The site on this protein adenylyltransferase from Halanaerobium posed a problem of mixed chemistry. Its largely helical surface placed aromatic and aliphatic side chains among lysines and glutamates, so a binder had to cover nonpolar groups while living beside charges of both signs.

The target, possibly one domain of the enzyme: MGQDLYYFAGKLREEDIIKGNTHFAKYQYIETSAIKLFEELKEENYLIGTSFNQFSEKASYYMAELNIIHPFREGNGRTIREFIKILALKNGYQIKWNSINQKTLFKASVESVLNLDPLIKCIKGAIKS

The starting design, a minibinder of 63 residues: QYEYSLRPSGNADLADAAFAIKMAITGFMTMKEVARYLRSNGFTVSDDLTLDELIEAFKELLQ

A model of the two together, with the target as the first chain:
């Protein structure tokens, strides 16, 4: 579990460098935020023991933060969705991302910078589907 | 006034607008830096863009 999380964090930084380091401030934000985010998840024991509602809210928070660090592009969104799916499985939940309308998920993902509720709804719906 | 000039071009990505908002809210970028970032990513904005104007324009684009 810990090595998988470091792999994802390393992958996010590597992709930003490969894109030609388009903005210096973006790189600085990604580095510090990724470290803090994965430390926060570890401190929360990878959400183990949370209820369905608690898991859905917290997983949405981590997904929203990852979406900001690694803006949606072909492939990048898949990596984040796979990470959340693995996290859910370890907590006893099966996320079916293909049950969610793609445009609805995208809108919820970008809106999450201001309001997490649409993304929470998407995750709850994807688990219950 | 930037309410009409905050519309993205056909290549602009709302995910980049969301990133710009996060940078402004956290204080990681000044609004001048945010405006520059947005222009580099297909948005038409001026140097006088405020955070409130950006948030309101973003909400309208999500509708």
């Amino acid at each position: 579990m810990g090595q998988d999380l470091y792999y994802f964090a390393g992958k996010l930084r590597e992709e930003d460098i490969i894109k030609g380091n388009t903005h210096f401030a973006k790189y600085q934000y990604i580095e510090t935020s990724a470290i803090k985010l994965f430390e926060e998840l570890k401190e929360e024991n990878y959400l183990i023991g949370t209820s369905f509602n608690q898991f859905s809210e917290k997983a949405s928070y981590y997904m929203a933060e990852l979406n900001i660090i690694h803006p949606f592009r072909e492939g990048n969104g898949r990596t984040i969705r796979e990470f959340i799916k693995i996290l859910a499985l370890k907590n006893g939940y099966q996320i079916k991302w293909n049950s969610i309308n793609q445009k609805t998920l995208f809108k919820a993902s970008v809106e999450s910078v201001l309001n997490l509720d649409p993304l929470i709804k998407c995750i709850k719906g994807a688990i219950k589907s | 006034q930037y309410e009409y000039s905050l519309r993205p071009s056909g290549n602009a990505d709302l995910a980049d607008a969301a990133f710009a908002i996060k940078m402004a809210i956290t204080g990681f970028m000044t609004m001048k830096e945010v405006a520059r970032y947005l222009r580099s990513n297909g948005f038409t904005v001026s140097d006088d863009l405020t955070l409130d104007e950006l948030i309101e324009a973003f909400k309208e684009l999500l509708q």

All structures and effects on binding were computed, not measured, and may be mistaken. Every edit was made to the binder, and each step was compared with the baseline, the best design up to that point.

## Step 1: position 22

The edit K to R at position 22 was predicted to be advantageous. In the binder's first helix, lysine had formed a salt bridge with target E65 and rested against I68 and V113. Arginine kept E65 and I68 and exchanged V113 for Y29, while binder A15 lost its packing with target F72. The flat guanidinium group may have suited a spot between a carboxylate and an aromatic ring. R22 entered the baseline.

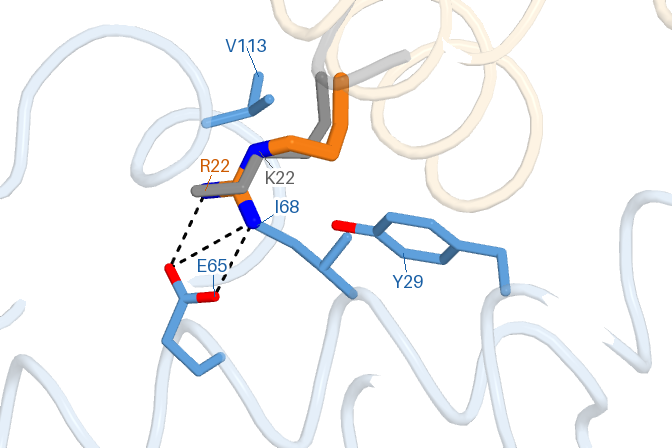
K to R at position 22, with the old side chain gray, the new one orange, and target Y29, E65, I68 and V113 blue. The close-ups each come from a single predicted structure, whose polar contacts are dashed; a bond that most other predictions lack is treated as absent in the text.

## Step 2: position 41

Changing N to R at position 41 was predicted to be damaging. The asparagine, in the second helix, had no lasting contact with the target, whereas arginine brought a positive charge near target K26 and R73. Repulsion plausibly outweighed a new contact between binder A15 and target H70, and the edit was dropped.

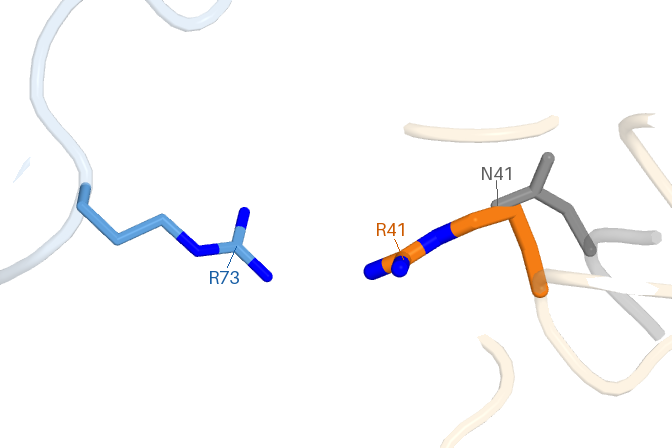
N to R at position 41, with target R73.

## Step 3: position 58

F to M at position 58 was predicted to be severely damaging. From the third helix, the phenylalanine had covered target V110, E111, V113 and L114. With methionine, the binder could not be placed reliably. This version of the design may have depended on the broad, rigid ring, and the baseline retained it.

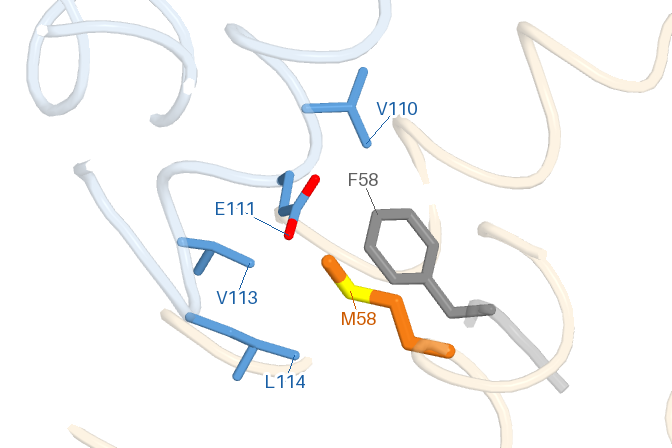
F to M at position 58, with target V110, E111, V113 and L114.

## Step 4: position 13

The prediction for D to S at position 13 was damaging. This loop aspartate had only grazed target F106, and serine made no consistent contact. So small a difference at the interface did not explain the result. D13 stayed.

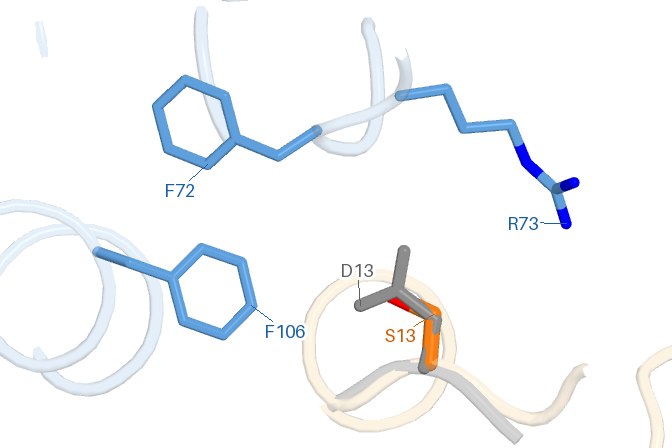
D to S at position 13, with target F72, R73 and F106.

## Step 5: positions 15 and 41

Together, A to L at position 15 and N to R at position 41 were predicted to be damaging. In the first helix, alanine had skimmed target P71, F106 and V110, and the larger leucine settled against F106 and V110. R41 found no steady partner. Elsewhere, binder Y37 lost a hydrogen bond to target K26, and binder I55 came away from target L114. R41 was the likelier cause, having fared poorly alone, but neither edit was kept.

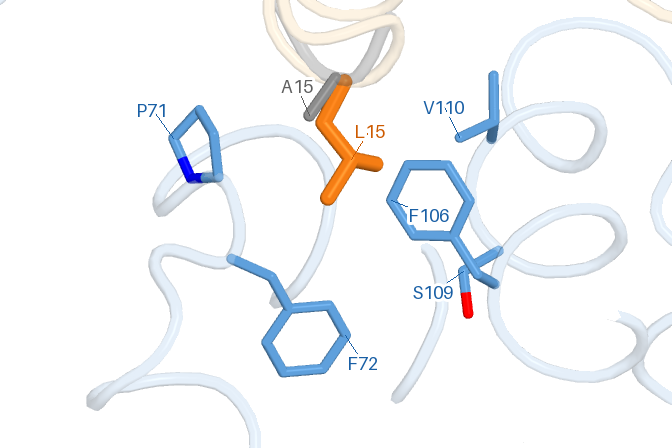
A to L at position 15, with target P71, F72, F106, S109 and V110.

## Step 6: positions 15, 59 and 62

A to L at position 15, K to R at position 59 and L to N at position 62 were jointly predicted to be highly advantageous. L15 again lay against target F106 and V110. In the third helix, R59 preserved the lysine's contact with target L114 and added a salt bridge to E111. Binder L62 had hydrogen bonded to target K107 through its own backbone and touched K107 and E111; N62 bonded to the backbone of K107 and touched K107 and V110.

Fuller nonpolar coverage and better polar pairing could both have contributed, and no edit could be credited alone. All three joined the baseline.

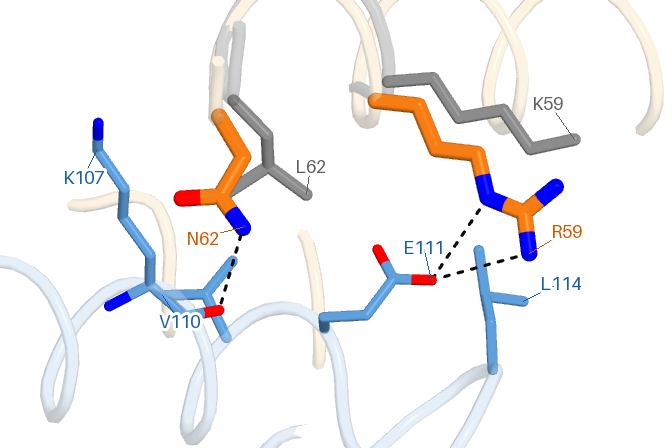
L to N at position 62 and K to R at position 59, with target K107, V110, E111 and L114.

## Step 7: positions 18, 33 and 59

Combining A to K at position 18, E to P at position 33 and R to P at position 59 was predicted to be very damaging. A18 had sat against target V113, E33 had brushed target T22, and R59 had engaged target E111 and L114. The variant had no dependable bound arrangement and was discarded. Lysine may have crowded a nonpolar contact, and proline, which lacks a backbone amide hydrogen, may have disrupted the second and third helices.

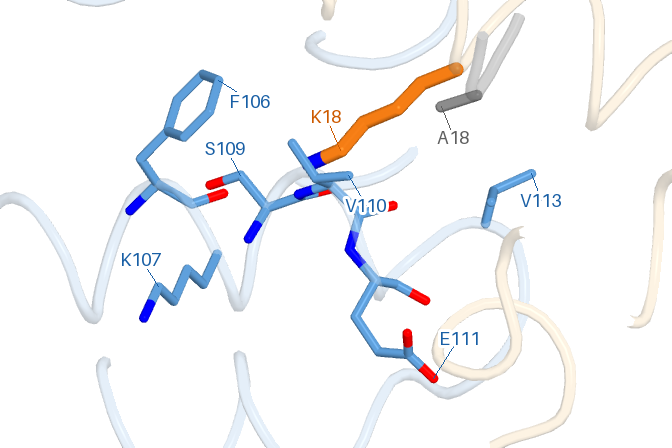
A to K at position 18, overlaid on the earlier design's pose, with target F106, K107, S109, V110, E111 and V113.

## Step 8: position 36

R to E at position 36 came out as strongly damaging in the prediction. Both side chains, on the second helix, only just reached target T22, and binder F28 gained a contact with target Q28. These contacts left the loss unexplained, although reversing a charge could have altered longer-range electrostatics. The baseline kept R36.

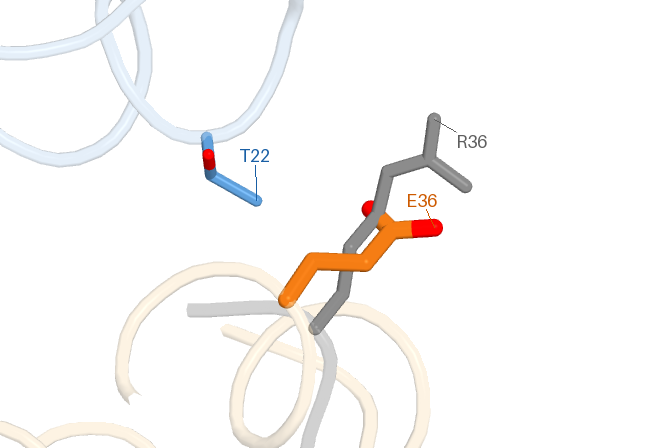
R to E at position 36, with target T22.

## Step 9: position 21

The edit I to M at position 21 was predicted to be severely damaging. Isoleucine in the first helix had leaned on target V113, and methionine left the binder's placement uncertain. Since both are nonpolar, the branched shape may have mattered. I21 remained.

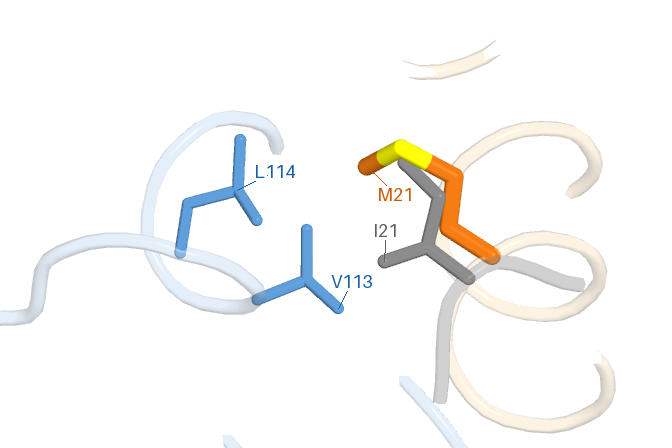
I to M at position 21, with target V113 and L114.

## Step 10: position 59

R to T at position 59 was predicted to be tolerated, with essentially no change. The short threonine gave up the salt bridge to target E111 and scarcely reached L114. That suggested the bridge was dispensable in this setting. With no gain, the baseline held on to R59.

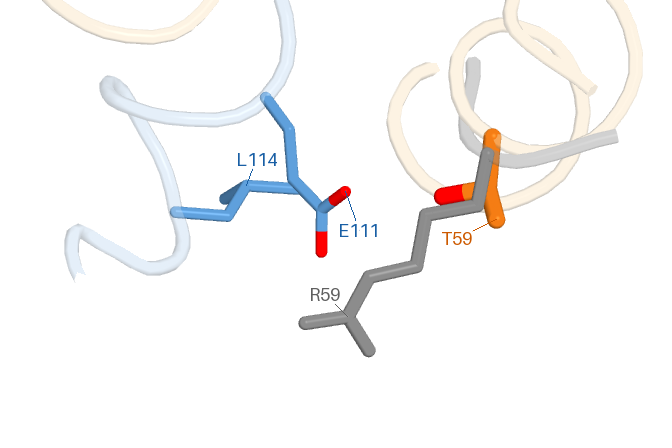
R to T at position 59, with target E111 and L114.

## Step 11: positions 3 and 36

Pairing E to R at position 3 with R to E at position 36 was predicted to be damaging. Position 3, in a loop, had no stable target contact in either form, and position 36 still only grazed target T22. The loss was milder than with E36 alone, perhaps because R3 restored the net charge, but the contacts offered no explanation. Both edits were set aside.

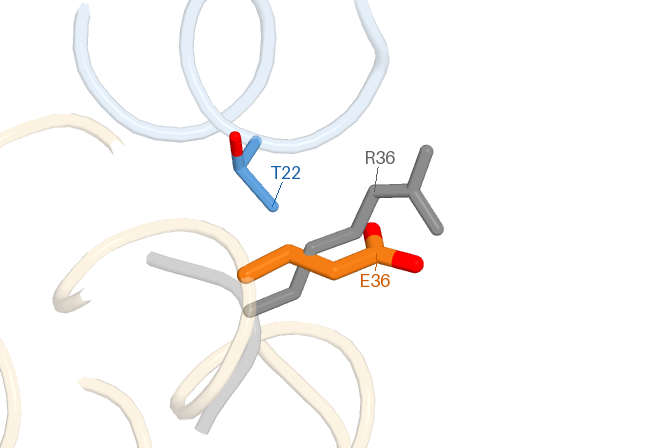
R to E at position 36, drawn with target T22.

## Step 12: positions 21, 28 and 62

I to V at position 21, F to R at position 28 and N to L at position 62 were predicted to be very damaging as a group. V21 still met target V113. The loop phenylalanine had rested on target A25 and Y29, whereas arginine merely skimmed Y29 and S33. L62 returned to bonding target K107 through its own backbone and lay against V110 and E111.

The binder also shifted, separating its A18 from target V113 and breaking the bridge from its R59 to target E111. Lost aromatic packing was one possible cause among several, and the baseline stood.

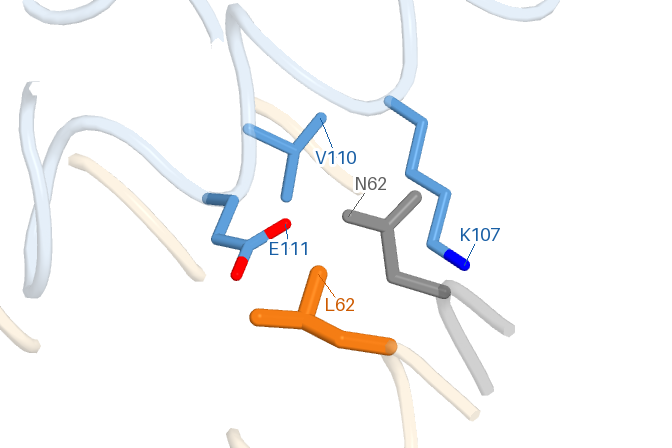
N to L at position 62, with target K107, V110 and E111.

## Step 13: positions 25 and 58

I to K at position 25 with F to M at position 58 was predicted to be advantageous. Position 25, in the first helix, made only glancing contact with target L114 before and after. M58 held target V110 and V113 but let go of L114. Elsewhere, binder L15 gained target N67, and binder F19 gained target H70.

Methionine had fared very differently in step 3. Either K25 or the edits from step 6 may have let this flexible side chain fit, and the comparison could not separate them. Both edits were carried forward.

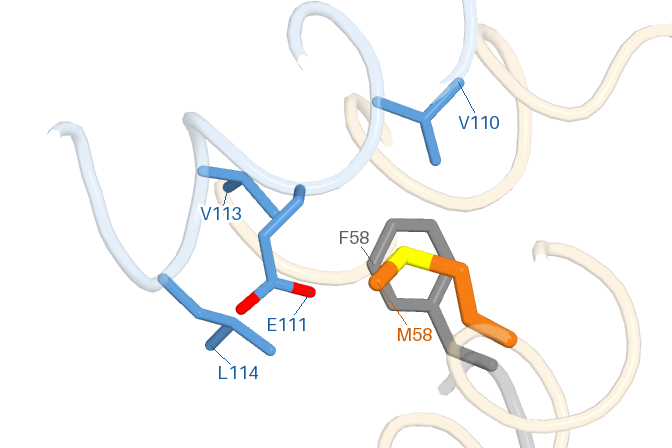
F to M at position 58, drawn with target V110, E111, V113 and L114.

## Step 14: positions 18, 59 and 62

For A to L at position 18, R to N at position 59 and N to F at position 62, the predicted effect was severely damaging. In the baseline, these positions had met target V113, E111 and L114, and K107 and V110, respectively. No trustworthy complex emerged for the variant, which was dropped. Because threonine had been tolerated at 59, added bulk at 18 or 62 seemed the more probable cause.

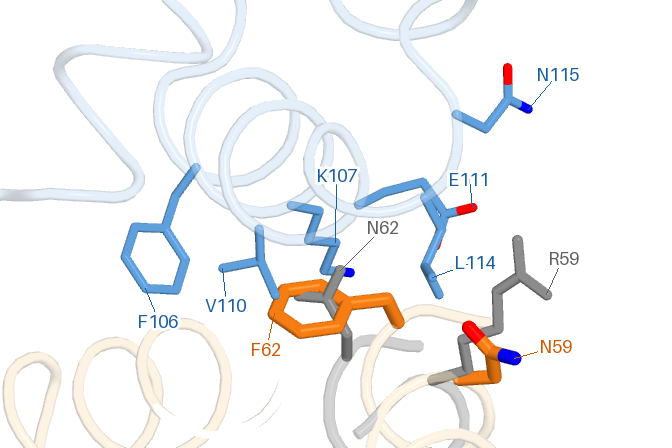
N to F at position 62 and R to N at position 59, overlaid on the earlier design's pose, with target F106, K107, V110, E111, L114 and N115.

## Step 15: positions 25 and 59

K to H at position 25 and R to E at position 59 were together predicted to be strongly damaging. H25 lost the faint contact with target L114. E59 still lay on L114, but put a negative charge beside target E111 where the salt bridge had been. Binder F19 traded target Y29 and H70 for I30.

New links, a salt bridge from binder D16 to target R73 and a backbone hydrogen bond from binder Q63 to target K107, did not compensate. Repulsion was a plausible cause, though not isolated, and neither edit was retained.

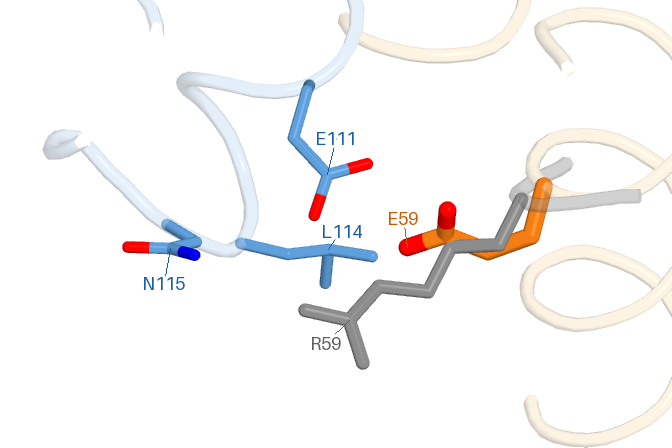
R to E at position 59, with target E111, L114 and N115.

## Step 16: positions 14 and 59

The combination of L to D at position 14 and R to M at position 59 was predicted to be very damaging. L14, in the first helix, had covered target F106 and V110, while R59 had paired with target E111 and touched L114. The variant could not be positioned with confidence. The cost of burying a carboxylate against nonpolar groups probably mattered more than the lost salt bridge, given step 10. The baseline was unchanged.

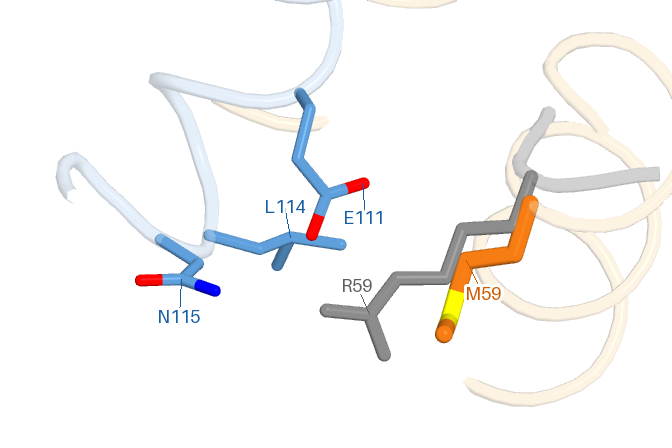
R to M at position 59, overlaid on the earlier design's pose, with target E111, L114 and N115.

## The resulting design

The best design came from step 13 and carried L15, R22, K25, M58, R59 and N62. It was predicted to be far better than the start, with a confidently modelled interface.

Its sequence: QYEYSLRPSGNADLLDAAFAIRMAKTGFMTMKEVARYLRSNGFTVSDDLTLDELIEAMRELNQ

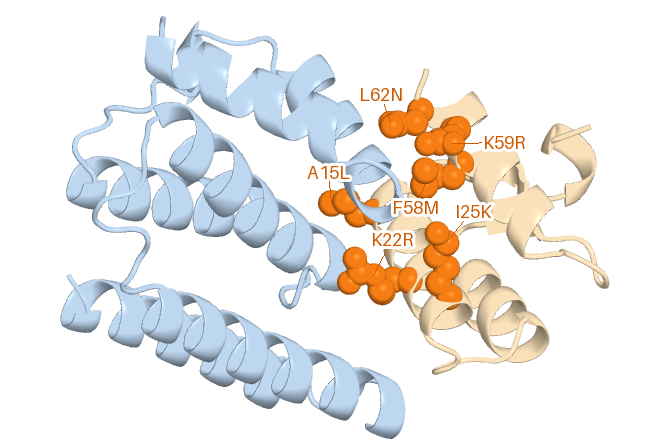
The whole final complex, with the target pale blue, the binder pale orange, and side chains that differ from the start as orange spheres.

The predictions favored nonpolar coverage of target F106, V110, V113 and L114. The binder supplied it through leucines at 14 and 15, a small alanine at 18, isoleucines at 21 and 55, and phenylalanine or methionine at 58, depending on the surrounding sequence. Binder F19, M23 and F28 formed another nonpolar cluster around target Y29.

Around these patches, the predictions favored arginine at 22 facing target E65 and, as part of a joint change, asparagine at 62 against the backbone of target K107. Binder D16 and Y37 hydrogen bonded to target H70 and K26, respectively, and position 59 accepted arginine or threonine.

Single edits argued against methionine at 21, arginine at 41, serine at 13 and glutamate at 36, the last two despite minimal contact. Less certainly, since the evidence came from combined edits, the predictions favored keeping proline out of the helices, bulk away from 18 and 62, charge away from 14 and 28, and acidic side chains away from target E111.